# Reading an Antibody's Grip on a Cytochrome, Edit by Edit

The target is a C-type cytochrome from the bacterium *Hufsiella ginkgonis*, one of a family of electron carriers that hold their heme covalently. The binder is an antibody Fv, a heavy and a light variable domain. Residues are numbered sequentially along each chain as shown.

Target sequence: MTAVYSSCQDSSQLNYAWYYANGKQLYEQHCQNCHNADGSGLGALIPPLTDTVFMKERSGSLPCLVRDGVKGKMIVGGKPFDGEMPGNNKLADIDIAAVLTYVTNSFGNKQGIYETKRVGACVGVR

Starting design, heavy then light: VH: QVQLQHSGGGLEQPGGSLRISCAASGFPFSTSALSWVRQAPGKGLQWVSTISGSGRKIHYADSVRGRFTVSRDTSKNMVYLQMNSLRVEDTALYYCVKPSVNGDFWGQGTLVTVSS VL: DIQMTQSPATLSVSPGETVTLSCRASQSVGGSAAWYRHKAGQAPMILVSGGSRRASGAPARFSGSGYGTEFTLTITSLQSEDFAVYYCLQYDSFPFTFGQGTKVEVK

Modelled complex:
């Protein structure tokens, strides 16, 4: 095996732009109808994704929220939200990483690539 | 196409009870909040209640709290407004409303008349 | 409770005119304000949501502006169907509250 195959075919070459673009498409398909194109949510009914403090503090648990959904109360930006968010348990881990890269680098957020290994390591947070 | 079809309505006496219904289609019912909004004759629009998609959280206007109960039936895609201890001021055209980030969707309303 | 106060209460205008309606919230609602047109015998029609986003299906002659406590609806080149009552709504916090309405009538 030549070094050409190792250096050209390694998936570690996935870059921010690839994750972000694929994540945007997944956001439009699975998230935007509720959270809006600008991440603003819907008043008291649906929390915004624009609260960068919440998004940073919860960064480690975001894959669980996307995969499993939300069934309890949350405080976002000092406001209570007690509706429910459905899960997306049919999305592959790489798709969740892509949508989270998009979300955590949009709407005022800037967190860099959400790596796929963080999705697979998400446990116990609901 | 989102559709909200009203049923029920009619005339009741003060102190009476009436149930009105809203049949929903064209959207994921169990994940969407739904609201009741009413308009009394010659008056403006008044929010009445909102029920969460799961039905676990319900908010009511103070004027109806304790007298009105909202419920939903996911198997039938129905939302209900049970109106007890009716008052003359509850006379209104009642609308079922589905909120959306790009706008909302309103049924055509059902008339409830409370008179002695 | 957040009070939404509309002005003017009534506006008498001719077809083709441009008008601006105002709505003030008693405390900040951020961008969670909407505008509705309500013609007698029809369900209310949302025109603007999020303070300034024209709703899907709303005619292009409608535009909204505002954030926080001050919101406006502008209608350019009034059409016959625009002679109606207009309501603003805040949906930032329960209870959701409508303004008292602005009646736009033909001069």
């Amino acid at each position: 095996m030549t070094a050409v195959y190792s250096s050209c075919q390694d998936s570690s070459q996935l870059n921010y732009a690839w994750y972000y673009a694929n994540g945007k498409q997944l956001y439009e398909q699975h998230c935007q109808n509720c959270h809006n194109a600008d991440g603003s949510g819907l008043g008291a009914l649906i929390p915004p994704l624009t609260d960068t403090v919440f998004m940073k503090e919860r960064s480690g648990s975001l894959p669980c929220l996307v995969r499993d959904g939300v069934k309890g109360k949350m405080i976002v930006g000092g406001k209570p939200f007690d509706g429910e968010m459905p899960g997306n348990n049919k999305l592959a881990d790489i798709d969740i990483a892509a949508v989270l890269t998009y979300v955590t680098n949009s709407f005022g957020n800037k967190q860099g690539i959400y790596e796929t290994k963080r999705v697979g390591a998400c446990v116990g947070v609901r | 196409q989102v559709q909200l079809q009203h049923s029920g309505g009619g005339l009741e006496q003060p102190g009476g009870s009436l149930r009105i219904s809203c049949a929903a289609s064209g959207f994921p019912f169990s994940t969407s909040a739904l609201s009741w909004v009413r308009q009394a004759p010659g008056k403006g629009l008044q929010w009445v209640s909102t029920i969460s998609g799961s039905g676990r959280k319900i908010h009511y206007a103070d004027s109806v709290r304790g007298r009105f109960t909202v419920s939903r039936d996911t198997s039938k895609n129905m939302v209900y407004l049970q109106m007890n201890s009716l008052r003359v001021e509850d006379t209104a055209l009642y609308y079922c409303v589905k909120p959306s980030v790009n706008g909302d969707f309103w049924g055509q309303g059902t008339l409830v008349t409370v008179s002695s | 409770d957040i009070q939404m106060t509309q002005s003017p209460a009534t506006l008498s205008v001719s077809p083709g005119e441009t008008v601006t309606l105002s709505c003030r919230a008693s405390q900040s609602v951020g961008g969670s304000a909407a505008w509705y047109r309500h013609k007698a015998g029809q369900a209310p029609m949302i025109l603007v949501s999020g303070g300034s986003r024209r709703a899907s299906g709303a005619p292009a002659r409608f535009s909204g502006s505002g954030y926080g406590t001050e919101f406006t609806l502008t209608i350019t080149s009034l059409q016959s169907e625009d002679f109606a009552v207009y309501y603003c709504l805040q949906y930032d916090s329960f209870p959701f509250t409508f303004g008292q309405g602005t009646k736009v009538e033909v001069k």

Every effect described here rests on how a structure prediction model scores the interface, so structures and outcomes alike are computed, not measured.

In the starting model, the heavy chain's second loop faces an acidic stretch of the target: R56 pairs with E84, K57 pairs with D82, and S54 hydrogen-bonds to E84. Nearby, heavy T31 rests on P86. The heavy third loop places P99 on L42 and L45, and V101 against C34 and N36. On the light chain, R53 pairs with D38 and D92 with K79, while Y91, F94 and F96 cover the target's loop from L42 to L45.

## Charged edges and the light-chain aromatics

The first trial combines heavy R56I and S100T with light R53K and Y91V. R56 and light R53 each hold a salt bridge, to E84 and D38. S100 only grazes L42, and Y91 packs on L42 and G43 while its backbone bonds to A44's. Is there a binding penalty from this set? Yes, a predicted one, and the starting design stays the best design so far. I56 makes only slight contact with E84, K53 hydrogen-bonds to N36 instead of pairing with D38, and V91 keeps just the backbone bond. The lost charge pairing probably contributes, but the four edits can't be separated.

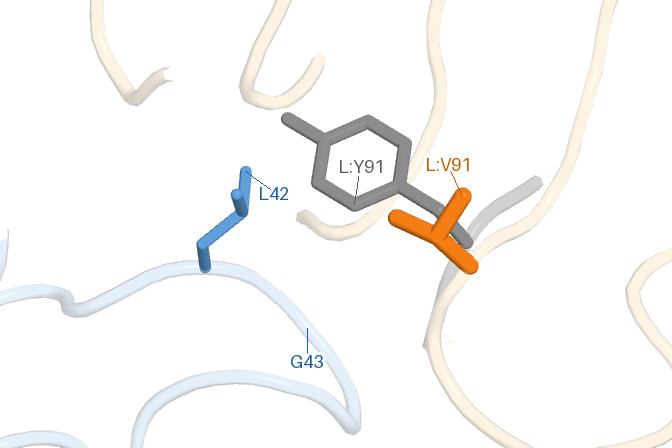
Light Y91V beside target L42 and G43, with the old side chain in gray, the new one in orange and the target's residues in blue. These views use one predicted model apiece and draw its polar contacts as dashes; the discussion ignores those that don't recur across predictions.

The next trial makes light S32T and R53I. S32 lightly touches G43, and R53 forms the salt bridge with D38. Do these edits confer improved recognition of the target? No, predicted recognition becomes far worse, and neither edit is kept. The model doesn't place either new side chain with confidence, so the contacts say little. One plain fact is that isoleucine carries no charge to pair with D38, though that may be only part of the story.

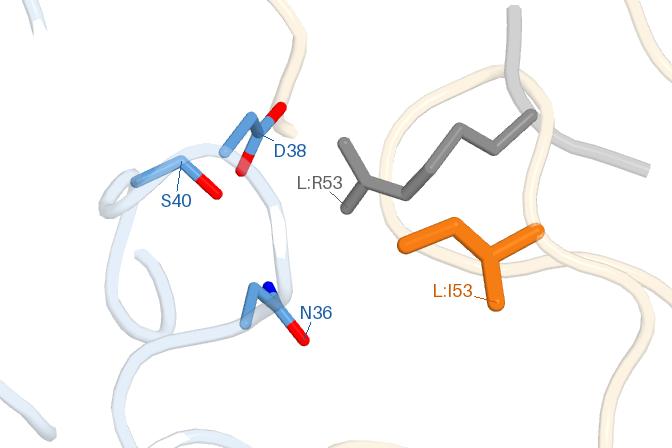
Light R53I, with target N36, D38 and S40.

Two light-chain aromatics change together in the third trial, Y91L and F94L. Y91 covers L42 and G43 and shares a backbone bond with A44, while F94 packs on A44 and L45. Would the pair tighten or loosen the grip on the target? Loosen it, by a wide margin in the model, so both aromatics stay. Neither leucine is confidently placed. Losing two aromatic rings at once is a plausible cause, but the trial can't say which one matters more.

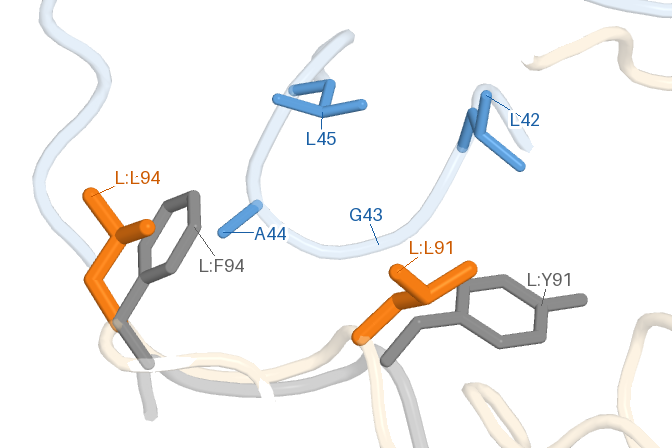
Light Y91L and F94L, with target L42, G43, A44 and L45.

The fourth trial carries heavy R56K and K57N plus light S32V and Y91W. The two heavy residues pair with E84 and D82, S32 brushes G43, and Y91 sits on L42 and G43. Relative to the best design so far, is this variant a tighter or a looser binder? Much looser, according to the prediction, and it is set aside. W91 keeps all of Y91's contacts and V32 gains packing on G43. N57 hydrogen-bonds to D82's backbone and to E84, but it is neutral, and K56 barely reaches E84. Weaker charge pairing with the acidic stretch is the likeliest reason.

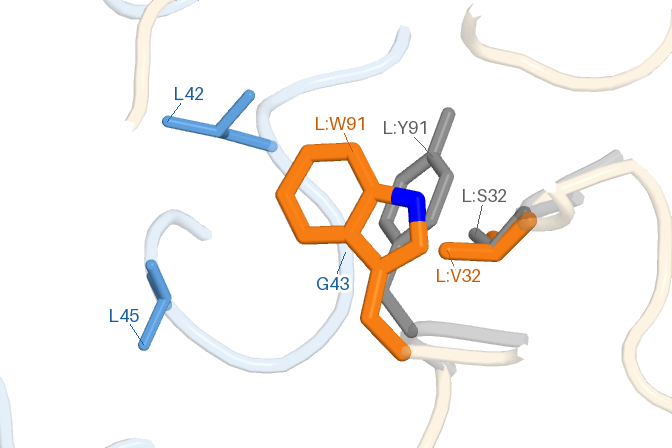
Light Y91W and S32V, with target L42, G43 and L45.

## The heavy chain's second and third loops

The fifth trial is a single edit, heavy S52Y. S52 sits in the second loop and has no steady contact with the target. Would a tyrosine here help or hurt the interaction? Help, the model predicts, and S52Y is carried forward. Y52 packs on L45, D82 and G83, and that added aromatic surface is the likely source of the gain. There are small costs elsewhere: P99 loses L42, and R56 now lies close to K71, which has the same charge.

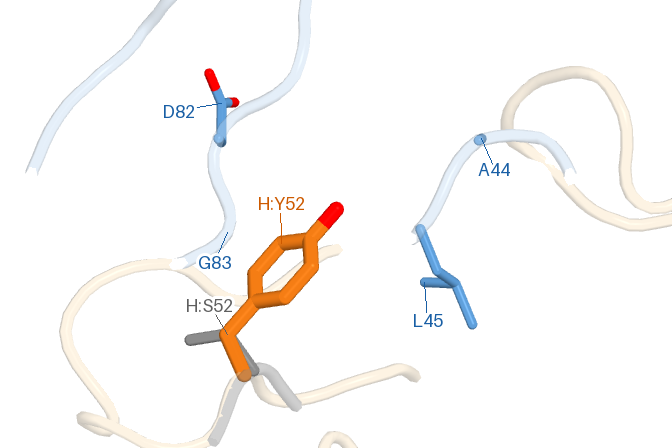
Heavy S52Y, with target A44, L45, D82 and G83.

Next come heavy Y52T and V101H. Y52 packs on L45, D82 and G83, and V101, in the third loop, packs on N33, C34 and N36. What does this pair do to binding? It weakens it, by the model's estimate, so both original residues remain. T52 keeps D82 and G83 but loses L45. H101 keeps V101's packing and adds side-chain hydrogen bonds to N36 and to the backbones of Q32 and N33. Those extra bonds evidently don't make up the difference, and the smaller side chain at 52 may be why.

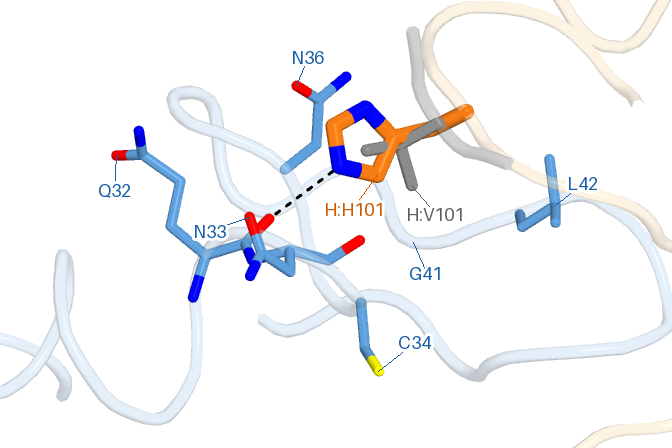
Heavy V101H, with target Q32, N33, C34, N36, G41 and L42.

The seventh trial pairs heavy V101S with light D92E. V101 packs on N33, C34 and N36, while D92 bonds to K79 through both a salt bridge and its backbone. Any binding penalty from the two edits? Yes, a large predicted one, and neither is adopted. E92 keeps both links to K79 and even packs on it. S101 hydrogen-bonds to N33's backbone but packs only on N36. The contacts point toward lost nonpolar surface at 101, though the edits were never tested apart.

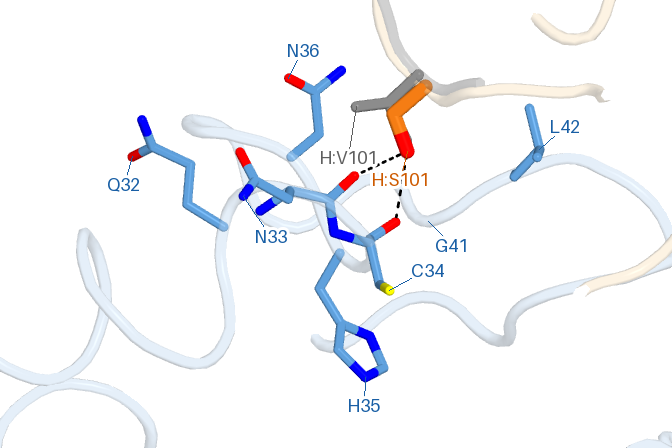
Heavy V101S, with target Q32, N33, C34, H35, N36, G41 and L42.

In the eighth trial, heavy Y52S and R56K arrive together. Y52 packs on L45, D82 and G83; R56 pairs with E84 but sits near the like-charged K71. Does the change confer improved recognition? No, recognition is predicted to worsen, and the best design so far is unchanged. S52 and K56 both make only slight contact with E84. The aromatic packing and the salt bridge disappear together, and either loss could be responsible.

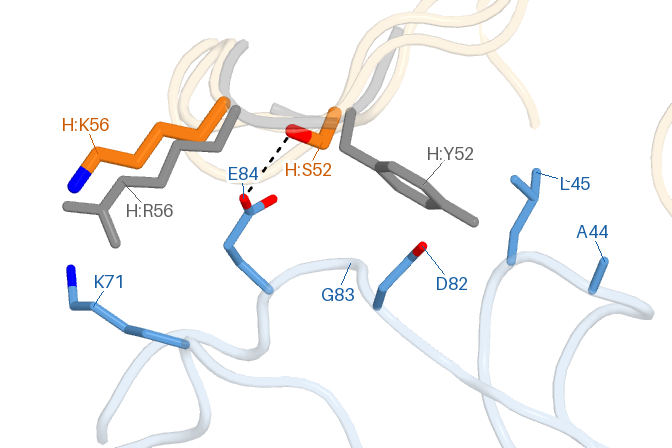
Heavy Y52S and R56K, with target A44, L45, K71, D82, G83 and E84.

## Where the two third loops meet the target

The ninth trial makes heavy P99F and light F94M. P99 packs on L45, and F94 on A44 and L45. Would these edits tighten or loosen the grip? Tighten it, in the model's view, and both are carried forward. The direct contacts don't explain this, since F99 and M94 each touch their neighbors only lightly. The second heavy loop does shift: Y52 trades L45 and D82 for E84, K57 adds packing on G83, and H59's side chain hydrogen-bonds to D82's backbone. Those changes may account for the gain.

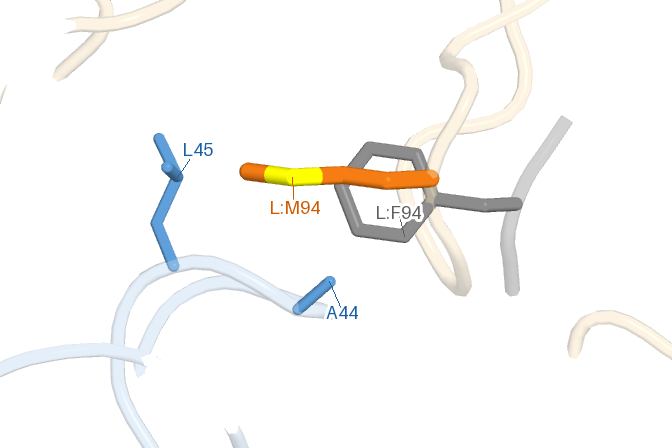
Light F94M, with target A44 and L45.

Heavy V101S returns in the tenth trial, now with light Y91T. V101 packs on N33, N36 and L42; Y91 packs on L42 and G43 and shares the backbone bond with A44. Is the new variant a tighter or a looser binder than the best design so far? Looser, by prediction, so V101 and Y91 stay. S101 keeps only N36, T91 keeps only the backbone bond, and light F96 loses A44 and L45. Heavy N102 gains a hydrogen bond to N36, but shrinking two side chains probably costs more than that returns.

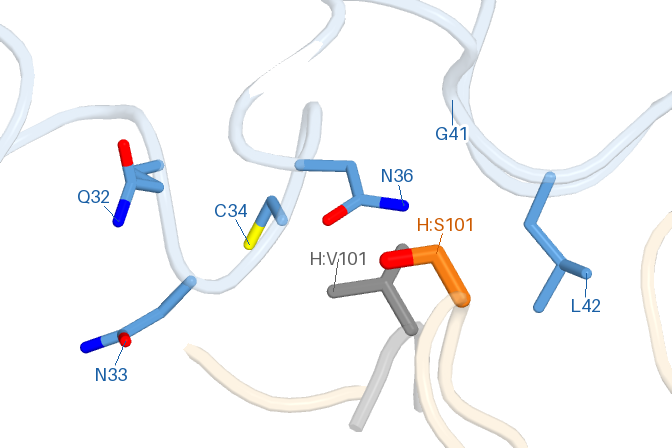
Heavy V101S, with target Q32, N33, C34, N36, G41 and L42.

The eleventh trial brings heavy G53P and light D92W, S93D and M94Y. G53's backbone bonds to E84, D92 pairs with K79, and S93 and M94 make slight contact around A44. Would the set help or hurt? Help, the model expects, and all four edits are kept. P53 packs on P86. W92 packs on K79 and forms backbone bonds to K79 and A44, D93 takes over the salt bridge with K79, and Y94 packs on A44. Keeping the charge pair while adding aromatic surface is a reasonable explanation, though no single edit can claim the gain.

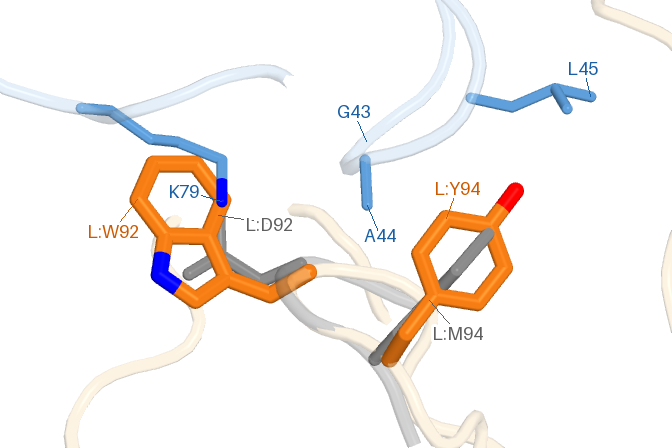
Light D92W and M94Y, with target G43, A44, L45 and K79.

## Light 91 and 94, heavy 54 and 101

The twelfth trial is light Y94F alone, which removes a hydroxyl from a residue that packs on A44. What does it do to binding? Nothing notable, the model says, so Y94 stays. F94 packs on A44 just the same, which suggests the ring matters here and the hydroxyl doesn't.

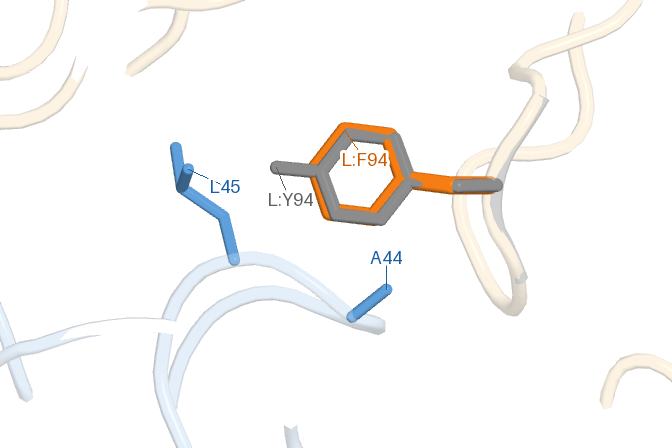
Light Y94F, with target A44 and L45.

Light Y91R is also tested alone. Y91 packs on L42 and G43 and shares its backbone bond with A44. Any binding penalty? None predicted, and no bonus either, so the tyrosine remains. R91 keeps the backbone bond but loses the packing, while V101 lets go of L42 and W92 loses its bond to A44. The contacts don't explain why binding appears to hold.

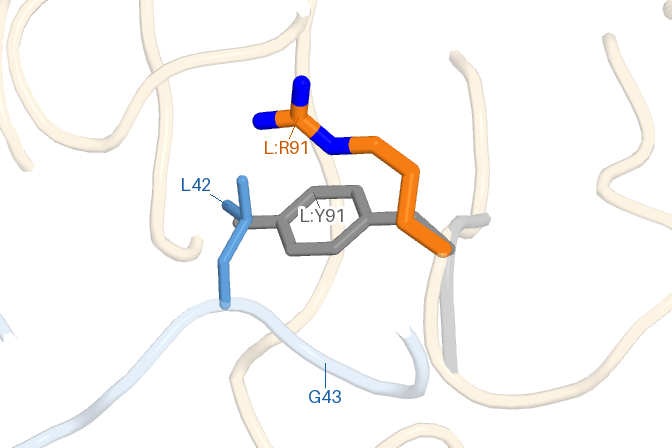
Light Y91R, with target L42 and G43.

The fourteenth trial joins heavy S54P and V101E. S54 hydrogen-bonds to E84 through both side chain and backbone, and V101 packs on N36 and L42. Does the pair confer improved recognition? No, predicted recognition is far worse, and both edits are dropped. P54 packs on E84 but makes neither hydrogen bond, and E101 loses L42. Y52 and K57 pick up new hydrogen bonds that don't compensate. Proline has no backbone N–H to offer and glutamate puts a charge where a nonpolar side chain sat, so either edit could be at fault.

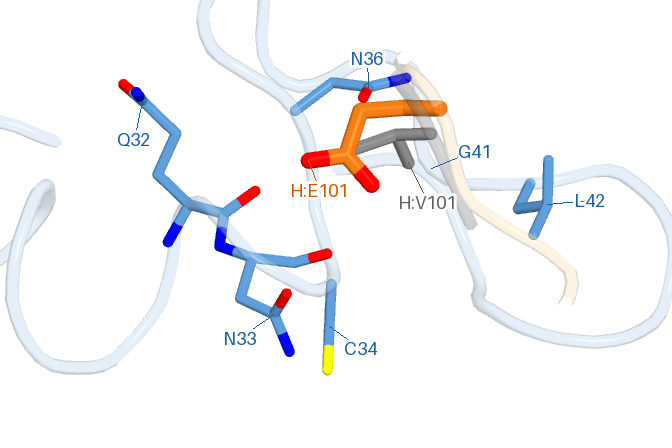
Heavy V101E, with target Q32, N33, C34, N36, G41 and L42.

The overall best is therefore the design from the eleventh trial, predicted to bind far better than the start. It differs by heavy S52Y, G53P and P99F, and light D92W, S93D and F94Y.

Final design, heavy then light: VH: QVQLQHSGGGLEQPGGSLRISCAASGFPFSTSALSWVRQAPGKGLQWVSTIYPSGRKIHYADSVRGRFTVSRDTSKNMVYLQMNSLRVEDTALYYCVKFSVNGDFWGQGTLVTVSS VL: DIQMTQSPATLSVSPGETVTLSCRASQSVGGSAAWYRHKAGQAPMILVSGGSRRASGAPARFSGSGYGTEFTLTITSLQSEDFAVYYCLQYWDYPFTFGQGTKVEVK

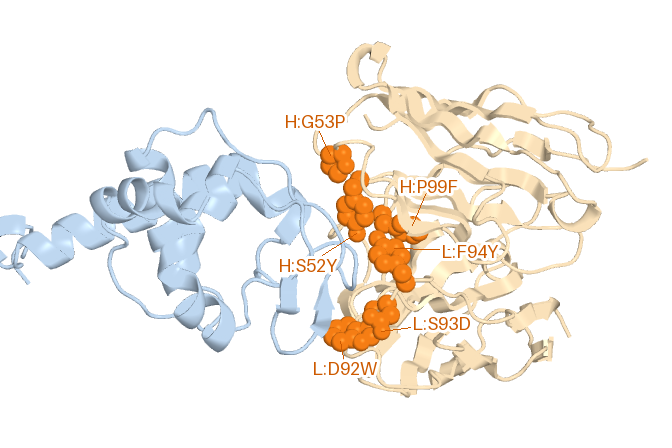
The whole final complex, with the target in pale blue, the binder in pale orange and the side chains that differ from the start as orange spheres.

## What this target wants from a binder

The predictions favor a heavy second loop matched to the acidic stretch at D82 and E84. The clearest lesson is at 52, where tyrosine beats serine on its own, and the smaller replacements appear only in losing combinations. K57 offers a positive charge to D82, and S54 offers hydrogen bonds to E84; the edits that removed them also lost, but always in company. R56 is less certain, since its salt bridge is absent from the final interface.

At heavy 101, a compact nonpolar valine suits the area around N36 and L42. Serine, histidine and glutamate all fared worse there, though never alone.

On the light chain, K79 calls for a nearby acid, and an aromatic neighbor at 92 may help. Position 94 accepts tyrosine or phenylalanine equally well against A44. Position 91 is more forgiving than its contacts suggest, since arginine matches tyrosine. What the predictions advise against is stripping out several aromatics or charge pairs at once, or counting on a few new hydrogen bonds to replace lost packing.